Interface mutations in a minibinder against the head-to-tail stopper

Target, the head-to-tail stopper: MALVIPVVSFTRAGTVLPNAQVGDTVEGHTLENDGRVGLLVRNTDTLAPHNVTIALTRTVDGQSVTPRVVSVPADRSLALGPFAPGDYGSNVTITVDSVSLTLVAFRVA

Starting minibinder, 64 residues: SEKERELTDDEADSIMENGVLLSVEEEDDIFIFRFRDKKTGIIYIVKFAADGPFAVSAKEEEDN

Computed backbone of the complex, before any changes:
Amino acid sequence: MALVIPVVSFTRAGTVLPNAQVGDTVEGHTLENDGRVGLLVRNTDTLAPHNVTIALTRTVDGQSVTPRVVSVPADRSLALGPFAPGDYGSNVTITVDSVSLTLVAFRVA
Amino acid sequence: SEKERELTDDEADSIMENGVLLSVEEEDDIFIFRFRDKKTGIIYIVKFAADGPFAVSAKEEEDN
């Protein structure tokens, strides 16, 4: 069963970001998506890059489109988003290739 | 061309609530969001510090 990444709203009053969800290479992750959501992926491995993969729900001639694969450099973070619901759907599947990747999801107003 | 200025509280509230989110970036614990104002088409860049109460700054992209 995929792990749900909690989506927190950014506000001008300030938002305490939740603890990052540790990547689960077996179950994978999902997030609720309304087109105003971003994903922060941090690579805690100081030696090697690791991949996060975001599934696309759009099809061409009834076939799935190749998933979006993003490499996160060693000891770095990347922010990804937004995710157009027409391409990614309202429940986005996120997979990781290492437990060294951590995930935070946030929504902008 | 780009002009950088600080947004008023009202401008920041309006663009965050009503703008079309175009991109999300993060650098050194600062989130960088780009919005398009639906009414004017002006693109705003809004920055947030990731670690708590934060300063909001933005610059208009002047590209007509």

The site combined hydrophobic target residues (Phe10, Leu17, Leu40, Pro82, Phe106 and Val108) with Arg12, Arg36 and the backbone of Gly81. The starting binder met it with its first helix, a loop and three strands. All structures and effects described here were computed, and none was confirmed by experiment. Each trial was compared with the baseline, the best design up to that point.

Trial 1 made V24S/F31M. The binder's Val24, in strand 1, lay against target Gly81 and Phe106 and shared a backbone hydrogen bond with Gly81. Its Phe31, in strand 2, touched target Phe10, Leu17 and Phe106. Against the baseline, the variant ranked lower for predicted binding and was dropped. It could not be placed reliably on the target. Reduced hydrophobic contact was a plausible cause, though the two mutations were not separated.

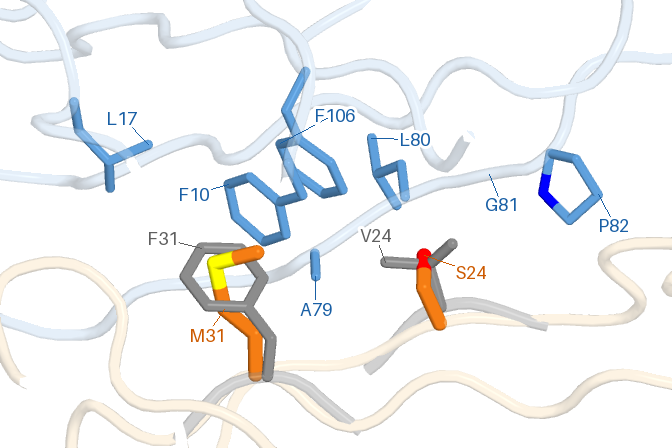
V24S/F31M overlaid on the earlier pose near target Phe10, Gly81 and Phe106, with old side chains gray, new ones orange and target residues blue. Throughout, dashed lines are the polar contacts of just the one model drawn; the text follows the consensus of the predictions, so the two can differ.

Trial 2 made F31Y/F35Y in strand 2, where Phe31 faced target Phe10, Leu17 and Phe106, and Phe35 touched target Val108. Following these mutations, the binder was expected to bind less tightly, and the baseline stood. No dependable arrangement emerged. One or both added hydroxyls may have been costly to bury against nonpolar surface.

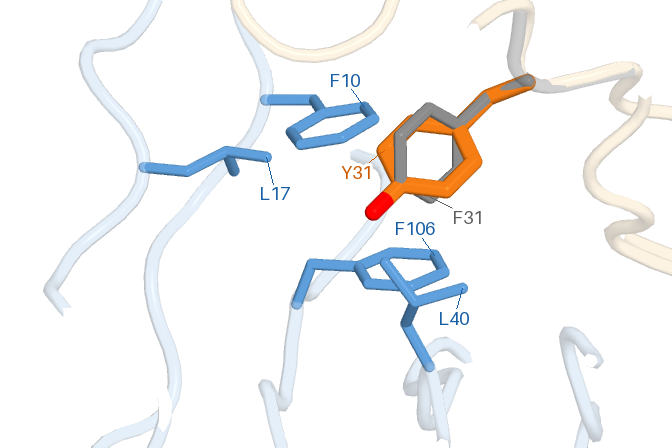
F31Y overlaid on the earlier pose near target Phe10, Leu17, Leu40 and Phe106.

Trial 3 made L22V/E26Q in strand 1. Leu22 grazed target Pro82, and Glu26 rested on target Leu40. With this pair, the modelled complex seemed more loosely bound, so neither was kept. Its geometry was uncertain, leaving no contacts to explain the effect of such conservative changes.

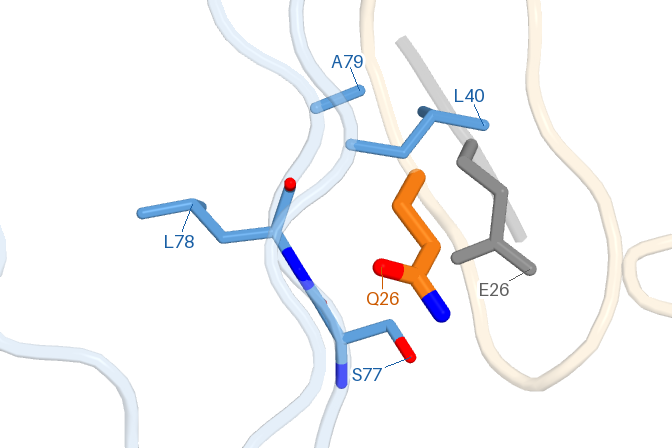
E26Q beside target Leu40, Ser77 and Ala79.

Trial 4 made L21I/V24L, also in strand 1. Leu21 contacted target Arg36, Pro82 and Val108, while Val24 met target Gly81 and Phe106. The pair was judged a loss for predicted binding and discarded. No binding mode was resolved. Both positions stayed hydrophobic, suggesting that shape mattered at one or both.

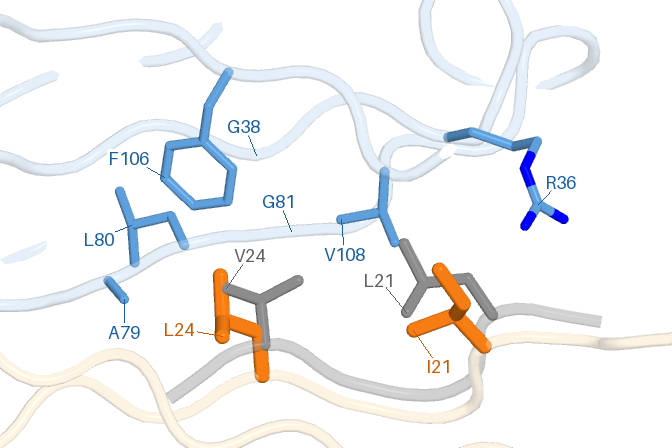
L21I/V24L overlaid on the earlier pose near target Arg36, Gly81, Phe106 and Val108.

Trial 5 made F31G/F35V, replacing the rings that covered target Phe10, Leu17, Phe106 and Val108. The variant lost predicted affinity and was set aside. Its placement was unreliable, probably because the smaller residues offered too little hydrophobic surface. Glycine may also have destabilized the strand.

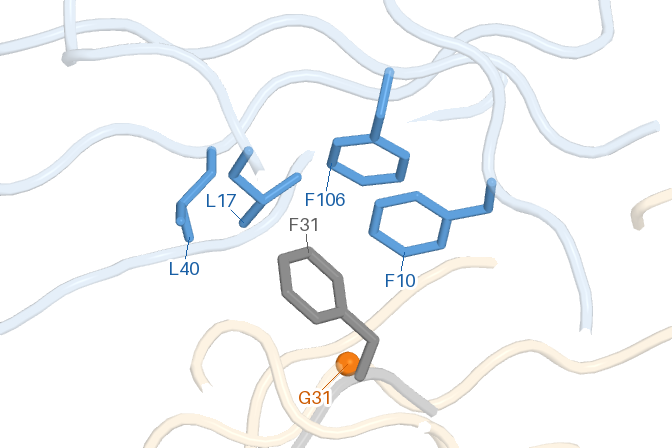
F31G overlaid on the earlier pose near target Phe10, Leu17 and Phe106.

Trial 6 made A12L/F31K. The binder's Ala12, in helix 1, touched target Arg12, and its Phe31 occupied the patch around target Phe10 and Phe106. Compared with the baseline, the variant ranked lower for computed binding and was rejected. No trustworthy complex was obtained. A lysine charge would plausibly suit that patch poorly, but the larger residue at position 12 could also have contributed.

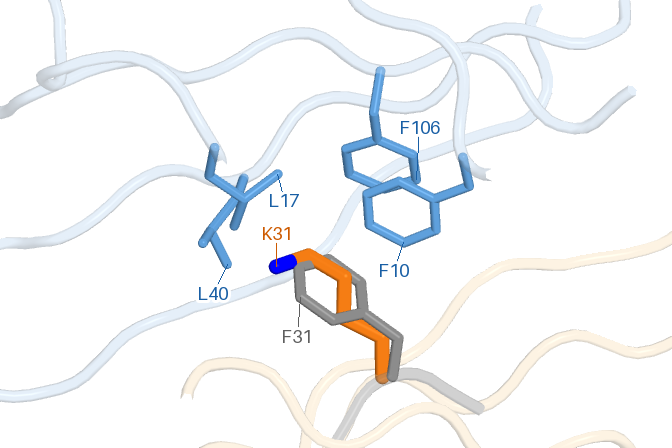
F31K overlaid on the earlier pose near target Phe10, Leu40 and Phe106.

Trial 7 made E26Y/F35D, changing the strand residues that touched target Leu40 and Val108, respectively. Afterward, the binder was predicted to bind about as tightly as the baseline, which was retained. Tyr26 contacted target Leu40 and Ser77, and Asp35 formed a salt bridge with target Arg36. Binder Met16 reached target Ala109, but helix 1 lost some of its contacts with target Arg12. These gains and losses may have cancelled.

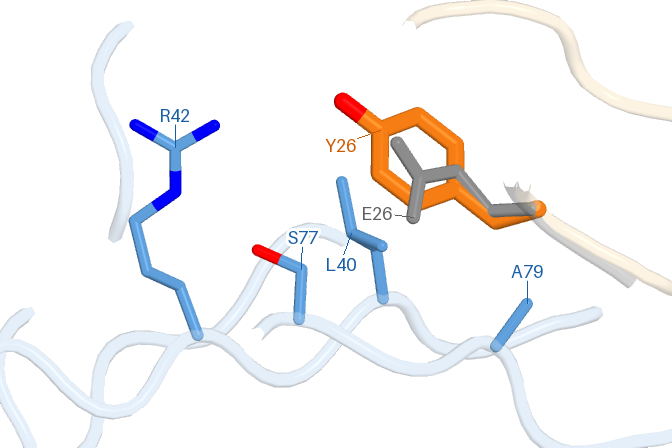
E26Y beside target Leu40, Arg42, Ser77 and Ala79.

Trial 8 made D13W in helix 1, where Asp13 formed a salt bridge with target Arg12. With D13W, the modelled complex seemed more tightly bound, and this design became the baseline. Trp13 lay against target Thr11 and Arg12. Binder Asp10 now paired with that arginine, while Asp9 and Met16 lost contact with it, and binder Ala50 reached target Phe10. The broad indole ring probably added packing while Asp10 preserved the charge pairing.

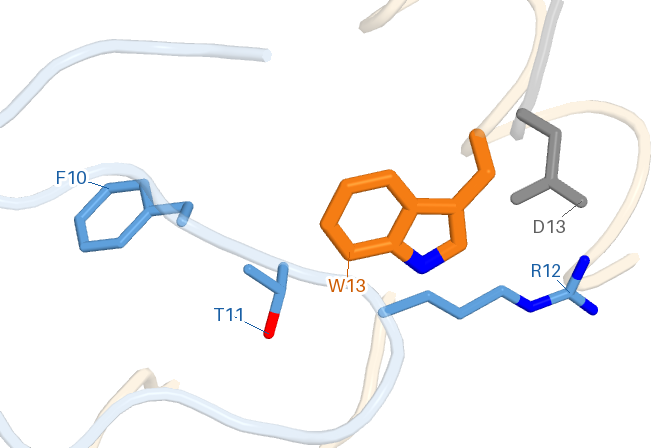
D13W beside target Phe10, Thr11 and Arg12.

Trial 9 made W13D/E25S. Trp13 covered target Thr11 and Arg12, and Glu25, in strand 1, only brushed target Ala79. The pair counted as a setback for predicted binding and was not adopted. The binder had no well-defined position. Removal of the ring was a likely cause, although E25S could not be cleared, being the only remaining difference from the starting design.

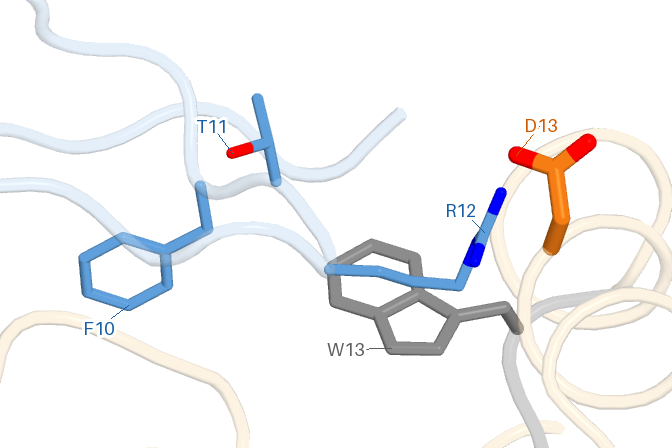
W13D beside target Phe10, Thr11 and Arg12.

Trial 10 made W13L, substituting an aliphatic side chain for the ring on target Thr11 and Arg12. The variant lost computed affinity, so Trp13 stayed. The binder docked differently, with Leu13 against target Arg42. Hydrophobic character alone was apparently insufficient to hold the helix in its previous place.

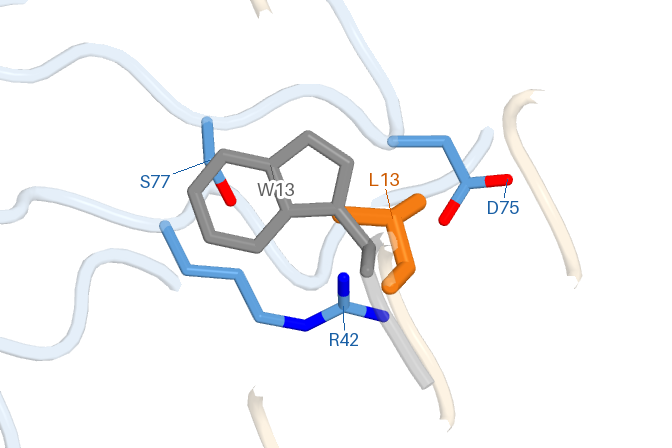
W13L near target Arg42, Asp75 and Ser77, with the old binder overlaid on the new pose.

Trial 11 made M16V/A55L. Met16, in helix 1, hydrogen-bonded through its backbone to target Arg36, and loop residue Ala55 had no persistent target contact. Benchmarked against the baseline, the variant ranked higher for predicted binding, and both mutations were carried forward. Val16 kept the hydrogen bond, and Leu55 still lacked a steady partner. Binder Val24 gained target Leu80, and binder Pro53 gained target Phe10 and Leu17, while Ala50 left Phe10. The benefit may therefore have been an indirect adjustment of fit, attributable to neither mutation alone.

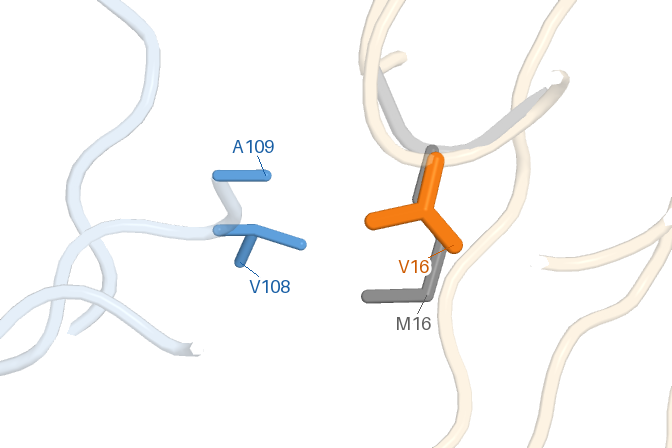
M16V beside target Val108 and Ala109.

Trial 12 made F31M alone. Phe31 by then contacted target Phe10, Leu17, Leu40 and Phe106. Following F31M, the binder was expected to bind far less tightly, and phenylalanine was retained. Met31 touched only target Phe106, and binder Val24 lost target Leu80. A narrow, flexible chain apparently could not span the patch as the ring did.

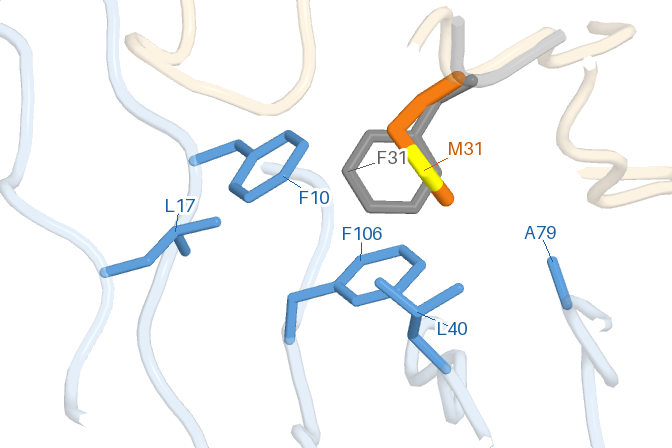
F31M beside target Phe10, Leu17, Leu40 and Phe106.

Trial 13 made W13S, at a helix position now touching target Phe10, Thr11 and Arg12. With serine there, the modelled complex seemed much more loosely bound, and the baseline was unchanged. No credible docking emerged. As with aspartate and leucine, the result suggested that this surface favored a large, flat side chain.

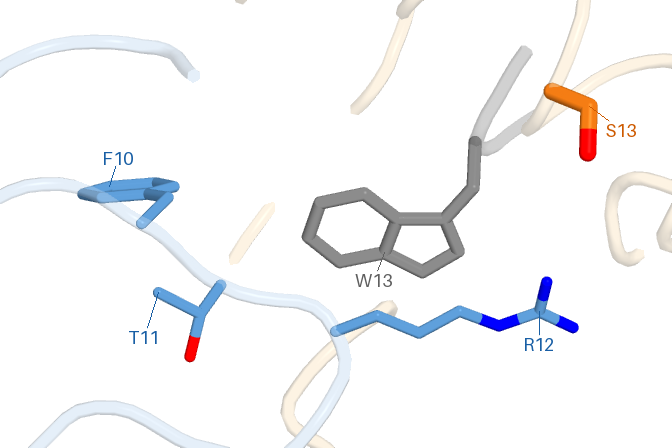
W13S overlaid on the earlier pose near target Phe10, Thr11 and Arg12.

Trial 14 made L21D in strand 1, where leucine sat against target Arg36, Pro82 and Val108. The mutation was judged a large loss for predicted binding and discarded. The interface could not be modelled with confidence. Despite the nearby arginine, aspartate probably sacrificed nonpolar packing and was costly to bury.

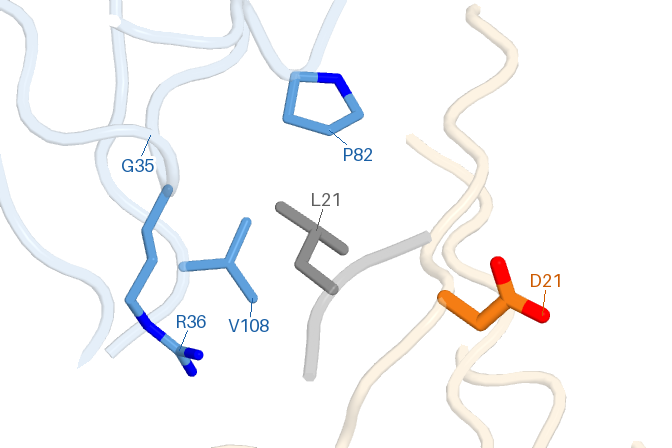
L21D overlaid on the earlier pose near target Arg36, Pro82 and Val108.

Trial 15 made E25S/G52N. Glu25 grazed target Ala79, and loop residue Gly52 lightly touched target Thr15, Val16 and Leu17. The variant gained predicted affinity and became the baseline. Ser25 and Asn52 made only marginal contact, with target Ala79 and Thr15, respectively. Binder Val24 and Phe31 both gained target Ala79, while Val24 lost target Phe106. A small shift in packing may have helped, but neither mutation was isolated, and E25S had also been part of the unfavorable pair in trial 9.

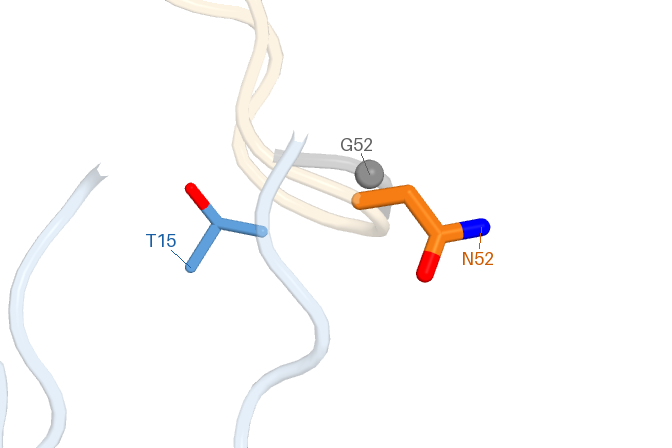
G52N beside target Thr15.

Trial 16 made V24E. Val24 lay along target Ala79, Leu80 and Gly81, with its backbone hydrogen-bonded to that of Gly81. Against the baseline, the variant ranked far lower for predicted binding and was rejected. No reliable pose was found. A longer, charged side chain probably fitted poorly here and may have disrupted the backbone pairing.

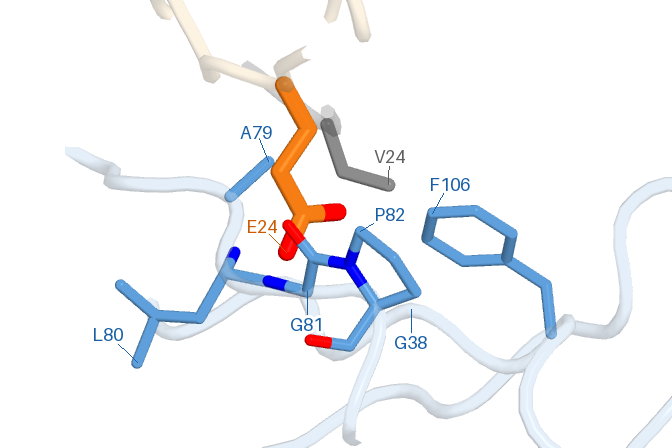
V24E overlaid on the earlier pose near target Ala79, Leu80, Gly81 and Phe106.

The best design was that of trial 15, carrying D13W/M16V/E25S/G52N/A55L. It ranked far above the starting design for predicted binding, and its interface was modelled with confidence.

Final sequence: SEKERELTDDEAWSIVENGVLLSVSEEDDIFIFRFRDKKTGIIYIVKFAADNPFLVSAKEEEDN

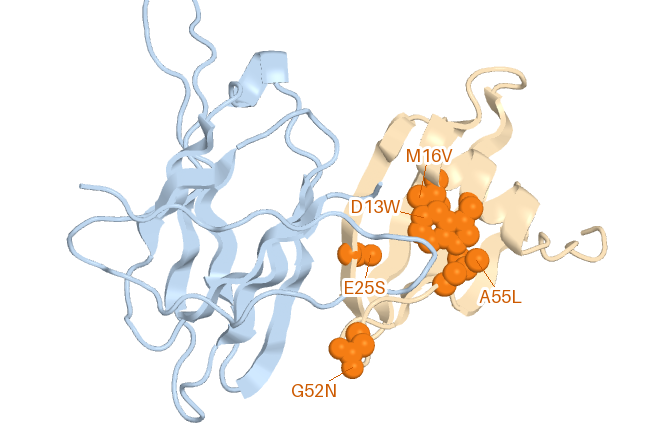
The whole final complex, with the target pale blue, the binder pale orange and side chains that differ from the start as orange spheres.

Overall, the predictions favored a hydrophobic strand face on the binder, with Phe31 spanning target Phe10, Leu40, Ala79 and Phe106, Leu21 against target Arg36, Pro82 and Val108, and a compact Val24 paired with the backbone of target Gly81. Binder Phe33, Phe48 and Pro53 also surrounded target Phe10 but were never varied. On the helix, the preference was for a large aromatic residue, Trp13, over target Phe10, Thr11 and Arg12. Polar contacts accompanied this packing, with binder Asp10 bridging to target Arg12 and the backbones of binder Val16 and Gly19 bonding to target Arg36. Positions 26 and 35 tolerated E26Y/F35D, and the pairs M16V/A55L and E25S/G52N appeared to help indirectly. The predictions argued against acidic residues at positions 21 and 24, smaller side chains at position 13, and replacing the phenylalanine at position 31, even with the hydrophobic methionine.